# Variants of a minibinder against a SocA-like antitoxin

The target is a bacterial antitoxin SocA-like Panacea domain-containing protein.

Target sequence: MARVNDVARYILERSGGHMSTMKLQKLAYYSQAWSLVWDEKPLFSSRIEAWANGPVTRDLYKAHRGQFNAEINMFPGDSGNLNSDEKETIDTVLGAYGHLSGQQLSDLSHSERPWREARTNVPEGAPSTNEVSPEVMQDFYSAMHSSGME

Starting binder: NILIDIFRQILQGFADFLASLDKAVQAVIASGDKSAAAKDRIRRLRVTAGFAESLQAFSQTKLDRELRQ

Modelled complex:
Amino acid sequence: MARVNDVARYILERSGGHMSTMKLQKLAYYSQAWSLVWDEKPLFSSRIEAWANGPVTRDLYKAHRGQFNAEINMFPGDSGNLNSDEKETIDTVLGAYGHLSGQQLSDLSHSERPWREARTNVPEGAPSTNEVSPEVMQDFYSAMHSSGME
Amino acid sequence: NILIDIFRQILQGFADFLASLDKAVQAVIASGDKSAAAKDRIRRLRVTAGFAESLQAFSQTKLDRELRQ
Repeated sequence: MARVNDVARYILERSGGHMSTMKLQKLAYYSQAWSLVWDEKPLFSSRIEAWANGPVTRDLYKAHRGQFNAEINMFPGDSGNLNSDEKETIDTVLGAYGHLSGQQLSDLSHSERPWREARTNVPEGAPSTNEVSPEVMQDFYSAMHSSGME
Repeated sequence: NILIDIFRQILQGFADFLASLDKAVQAVIASGDKSAAAKDRIRRLRVTAGFAESLQAFSQTKLDRELRQ
């Protein structure tokens, strides 16, 4: 199991070395989501929280707080700690989502059950540290046969 | 509808990504390298392509739902 800072370093290395902190947080989120589907285990152990602008891990936030742009040297990790299966998961997520902006990824996450359920009792726009459930993530992103939560 | 645009961009990116994976597989085959490392590279590229296809199917289902609404 990787550390989320190892994942962040890999994402940045594969993406030209910088991106908005919002984009980095969402790409880490989607990497976890699809690891739960494809590998049936979490990519990292860090808790994901349902912040107003979408899913966030506080462990990454500690490395970039106060910054709008993420740079590789902010994250105390090593992409060499990732195995081939973990890198394949992240590479596929980057293939799907890596060209979207941080705002587009935030908007996407706001439309999806894992974030919305974690904010059930939270007023719109209000701060929250409620956990985004890994079980809900795995269930939602596995649901090719789902009716789409009508 | 911003979700329609988002899902279309996801699906558009997949054509390029899947083509790049296939190109990588074909390059190993064309090299004639039959080592264990080369076989493992092809295997991993095919696993990645399978993941990409599942994410493509998920995204297509969501796009179809948004267009129906």

All structures and outcomes here come from computed predictions, and none is measured.

1. It would seem that I to S at position 6 of the binder, with A to Y at position 52, leaves predicted affinity far lower. In the starting parent, I6 lies against target Q104 and L108, and A52 grazes target T92. The variant cannot be placed reliably. Serine may give up nonpolar contact, or tyrosine may crowd the interface. The parent stays.

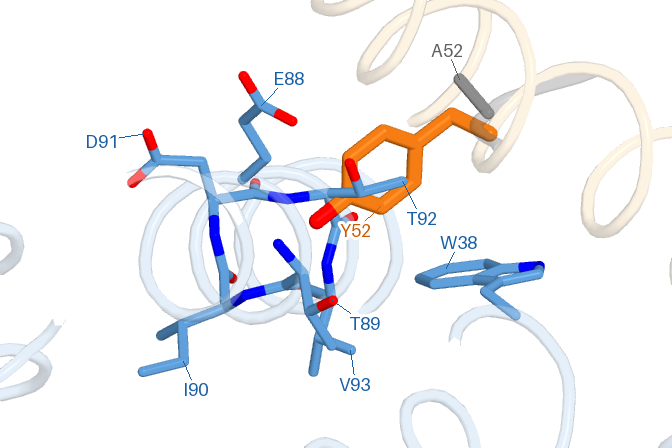
A to Y at position 52, overlaid on the parent's pose near target W38, E88 and T92, with the old side chain gray, the new one orange and target residues blue. Here and below, any dashes link polar atoms that lie close in one sampled model; the discussion ignores those that don't recur across predictions.

2. When F to L at position 17 is applied, predicted binding weakens. The parent's F17 ring covers target T92 and G95. The variant has no dependable bound structure, so contacts cannot explain the loss, and F17 stays.

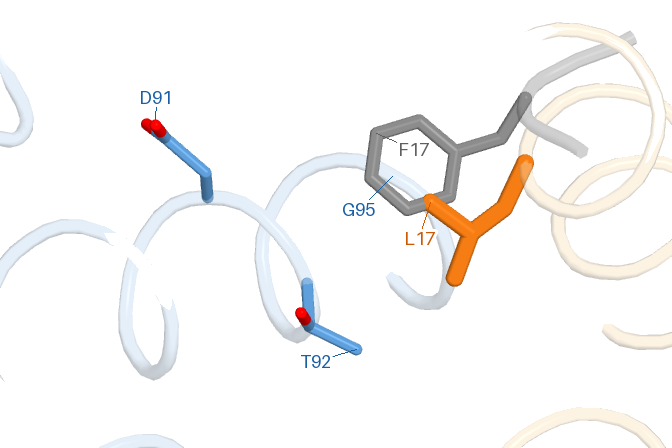
F to L at position 17, beside target D91, T92 and G95.

3. The mutation is F to H at position 51; predicted binding is greatly enhanced. F51 meets target W38 and T92, while H51 keeps only W38. Binder K62 gains contact with target F140, and binder R44 loses its salt bridge to target D85. A smaller, polar ring may better suit this spot near acidic target residues while still lying against the tryptophan. This variant becomes the parent.

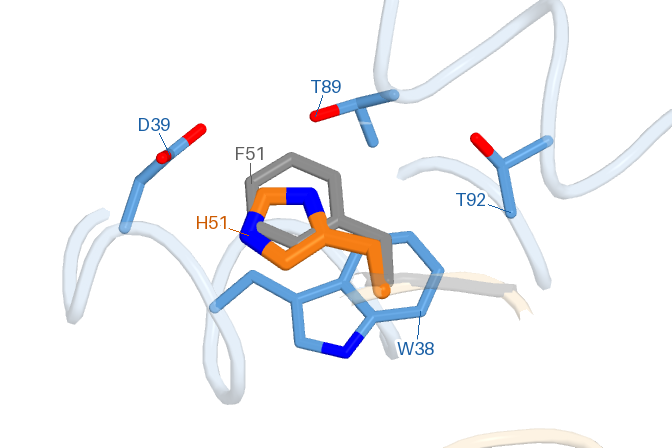
F to H at position 51, beside target W38, D39 and T92.

4. Compared with the parent, I to F at position 10 produces much looser modelled binding. The ring retains isoleucine's contacts with target A96, Y97 and L100 and adds L108. On the binder's second helix, however, S54 loses its hydrogen bond to target W38, and L55 leaves target A96 and Y97. The extra bulk probably unseats that helix, and I10 stays.

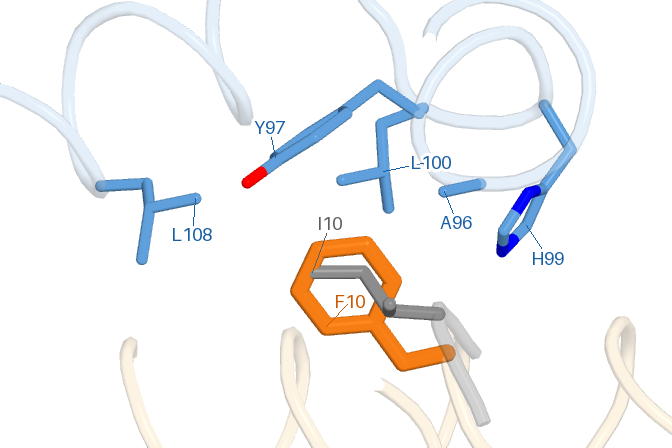
I to F at position 10, among target A96, Y97, L100 and L108.

5. The modelled complex bearing L to I at position 55 is likely looser than the parent's. Both side chains reach target W34, W38, A96 and Y97, so the contacts leave the drop unexplained. Isoleucine branches nearer the backbone, which may suit the helix or this aromatic pocket less well. L55 stays.

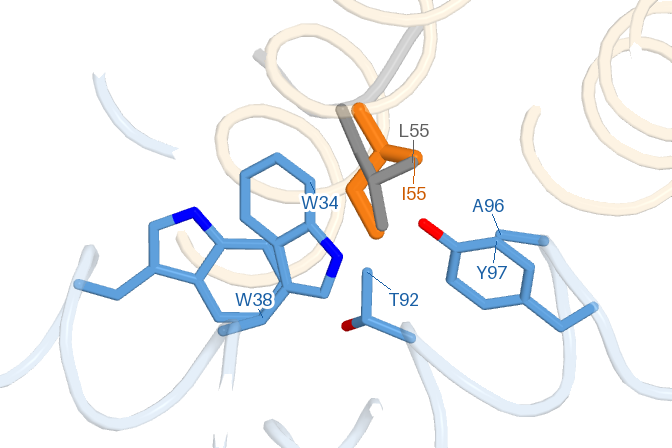
L to I at position 55, among target W34, W38, A96 and Y97.

6. It would seem that I to K at position 2, with I to L at position 6, leaves predicted affinity far lower. K2 turns a packing contact with target D107 into a salt bridge, and L6 touches target L100 as well as Q104 and L108. Despite new hydrogen bonds elsewhere, binder L3, Q9 and I10 lose target L108, L100 and A96, respectively. The gains apparently cannot repay poorer seating of the first helix. Neither mutation is kept.

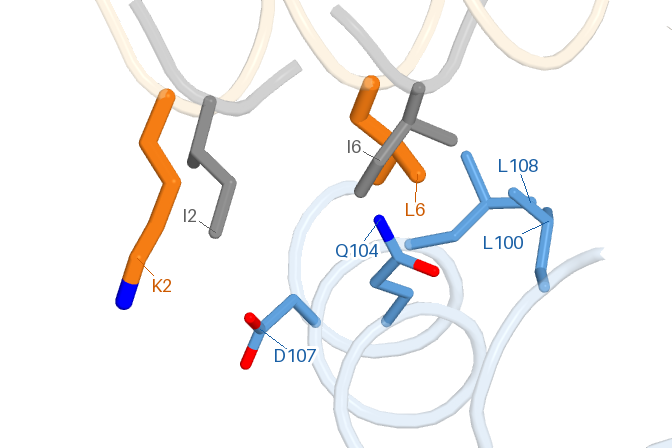
I to K at position 2 and I to L at position 6, near target L100, Q104, D107 and L108.

7. When A to T at position 52 and K to I at position 62 are applied, binding is expected to weaken sharply. T52, like alanine, only brushes target T92, while I62 gives up lysine's contact with target F140. Some polar links form elsewhere, but binder I2 leaves target D107, and binder L3 and I6 leave target L108. This lost packing may explain the drop, though either mutation could cause it. The parent stays.

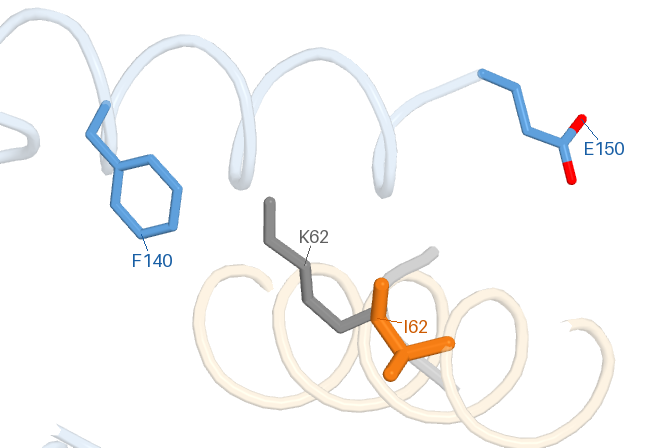
K to I at position 62, near target F140 and E150.

8. The mutations are L to M at position 55 and R to K at position 65; predicted binding is greatly diminished. M55 has the same neighbours as leucine. K65 stays against target E150, replacing arginine's hydrogen bond to that residue's backbone with a salt bridge. Binder L3 and I10 lose target L108 and A96, respectively, suggesting that the pair disturbs the first helix. Both mutations are dropped.

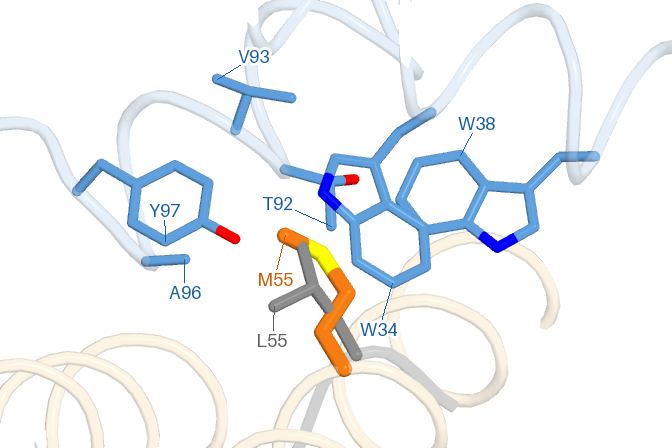
L to M at position 55, among target W34, W38, A96 and Y97.

9. Compared with the parent, K to Q at position 62 with R to E at position 65 produces looser predicted binding. Q62 leaves target F140 and only skims L108 and E112. E65 has no lasting partner, whereas R65 holds target E150. Lost packing and repulsion between the glutamates are both plausible causes. The parent stays.

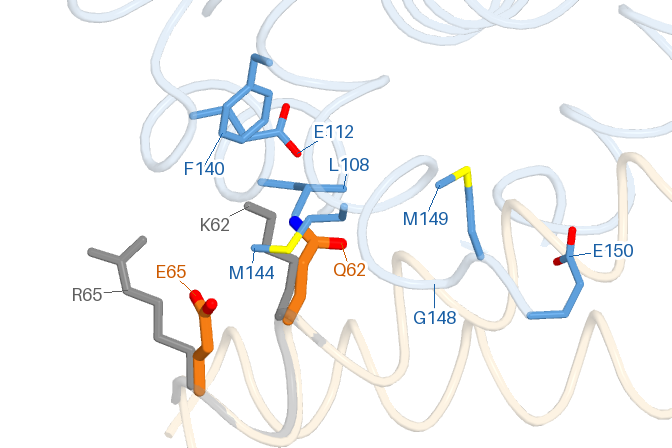
K to Q at position 62 and R to E at position 65, near target L108, E112, F140 and E150.

10. The modelled complex bearing R to Y at position 65 is likely about as tight as the parent's. Tyrosine gives up arginine's contacts with target E150 and rests against target M149. The trade seems even, suggesting that positive charge is dispensable here. R65 stays.

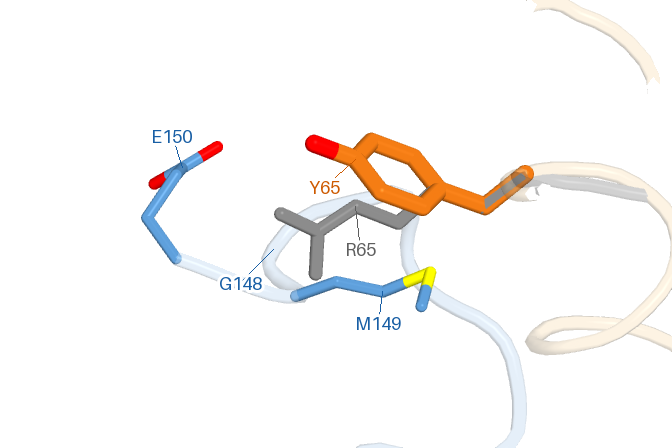
R to Y at position 65, beside target G148, M149 and E150.

11. It would seem that F to M at position 58 leaves predicted affinity far lower. F58 sits among target W34, F140 and Y141; methionine keeps W34 but otherwise meets M144 and G148. Binder S54 also loses its hydrogen bond to target W38, and binder L55 loses target A96 and Y97. A rigid ring in this aromatic cluster probably anchors the second helix. F58 stays.

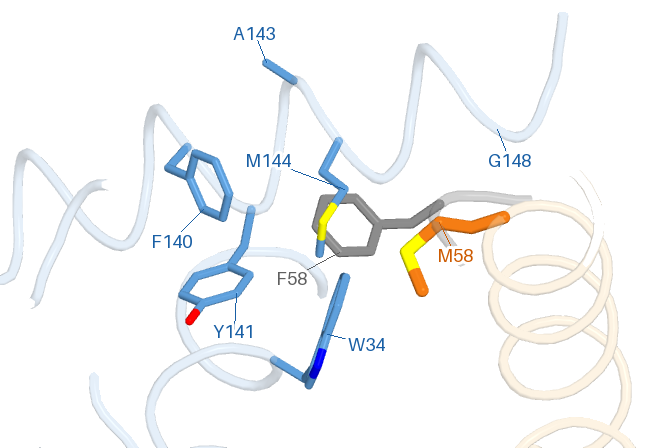
F to M at position 58, among target W34, F140, Y141 and M144.

12. When F to Y at position 7 and F to M at position 17 are applied, binding is expected to strengthen. Y7 still lies against target L108, and M17 against target T92 and G95. These unchanged contacts do not explain the gain, and neither mutation can be credited alone. Both pass into the new parent.

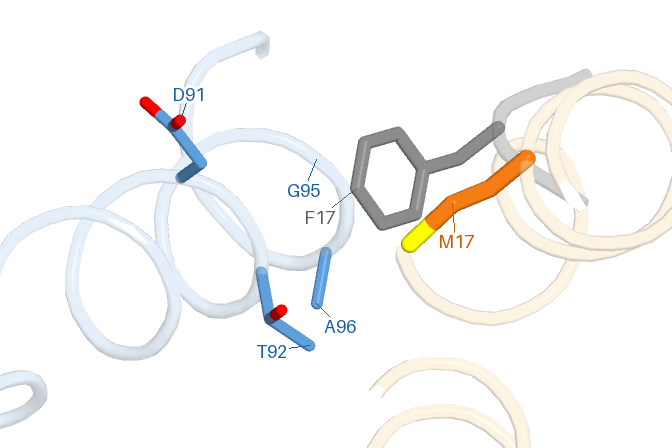
F to M at position 17, beside target T92, G95 and A96.

13. The mutation is H to S at position 51; predicted binding is greatly diminished. In this parent, H51 leans on target W38 and hydrogen bonds to target E88. Serine still touches W38 and hydrogen bonds to it and to target H145, but the E88 bond disappears, and binder K62 leaves target F140. Since phenylalanine also trails histidine, the site seems to favor a ring and polarity together. H51 stays.

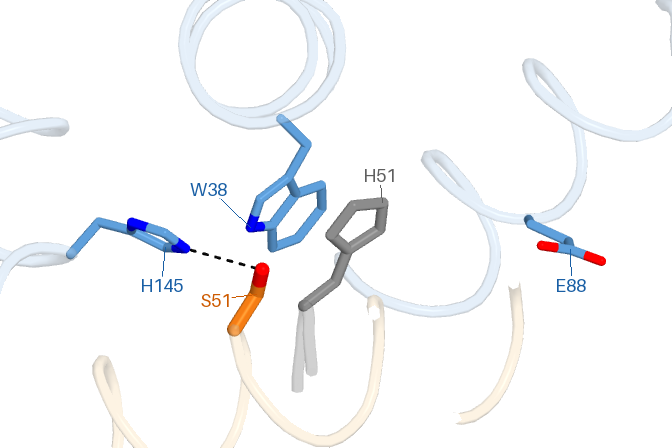
H to S at position 51, near target W38, E88 and H145.

14. Compared with the parent, L to R at position 3 with I to Y at position 6 produces much looser predicted binding. The parent's L3 and I6 flank target L108 and touch target S111 and Q104, respectively. No reliable placement emerges for the variant, so a poor fit of charge or bulk around that leucine is only an inference. Neither mutation is kept.

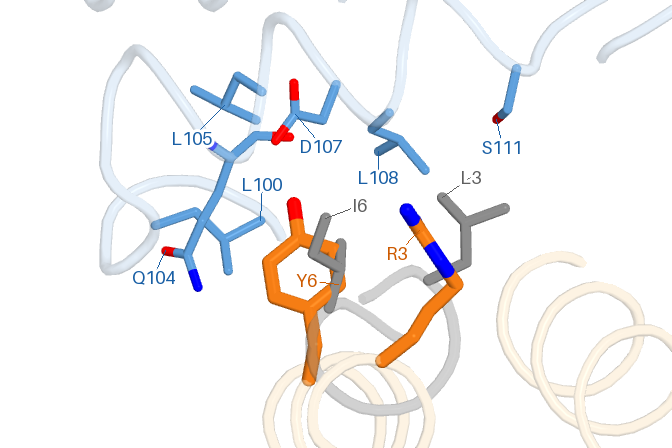
L to R at position 3 and I to Y at position 6, overlaid on the parent's pose near target Q104, L108 and S111.

15. The modelled complex bearing M to I at position 17 is likely little different in strength from the parent's. Isoleucine keeps target G95 and loses T92, so that contact seems optional in this background. Why isoleucine is tolerated here while leucine fares worse in the starting design is unclear. M17 stays.

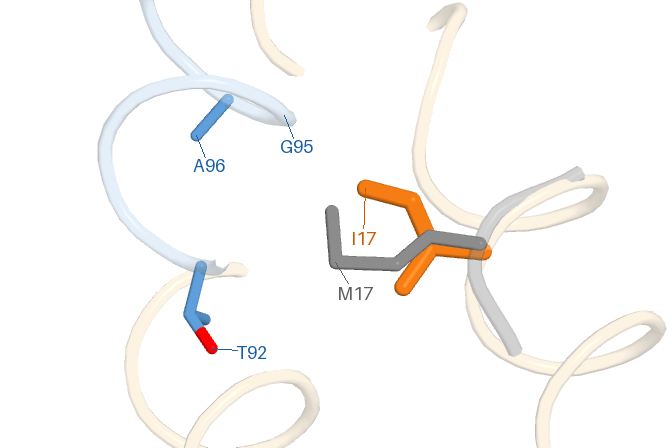
M to I at position 17, beside target T92, G95 and A96.

16. It would seem that F to I at position 14 leaves predicted affinity higher. Both residues touch target A96, so the contacts offer no clear cause. A compact aliphatic side chain may settle against this helical alanine more easily than a ring does. The mutation is kept.

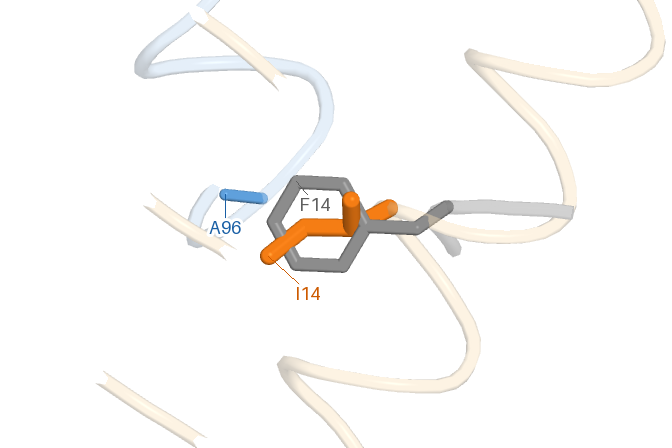
F to I at position 14, beside target A96.

The best design overall is variant 16, which carries Y7, I14, M17 and H51. Its interface is modelled with confidence, and its predicted binding is far better than the start's.

Final binder: NILIDIYRQILQGIADMLASLDKAVQAVIASGDKSAAAKDRIRRLRVTAGHAESLQAFSQTKLDRELRQ

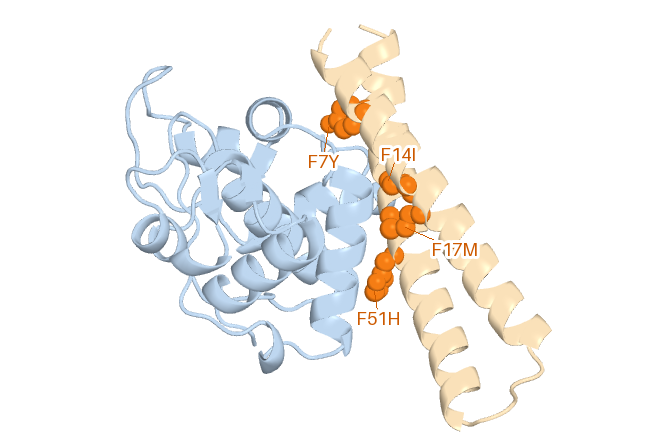
The final complex, with the target pale blue, the binder pale orange and side chains that differ from the start as orange spheres.

The predictions favor a largely nonpolar face spread over both binder helices. On the first, L3, I6 and Y7 surround target L108, and I10 fits against target A96, Y97 and L100. Isoleucine is preferred to phenylalanine at binder positions 10 and 14. Binder Y7 and M17 are favored as a pair, with isoleucine also tolerated at 17.

On the second helix, the predictions favor leucine at 55 against target W34, W38, A96 and Y97, an aromatic ring at 58 among target W34, F140 and Y141, and histidine's polar ring at 51 beside target W38. Binder S54's hydrogen bond to that tryptophan and binder K62's contact with target F140 look worth preserving, though neither residue is mutated alone. Position 65 accepts arginine or tyrosine.

The changes to avoid, by these predictions, are extra bulk at binder position 10, isoleucine at 55, loss of the ring at 51 or 58 and, at least in the starting design, leucine at 17. Replacing binder I2, L3 or I6, or putting an acid opposite target E150, also looks unfavorable, although that evidence comes from paired mutations. New salt bridges and hydrogen bonds do not appear to make up for disturbed nonpolar packing.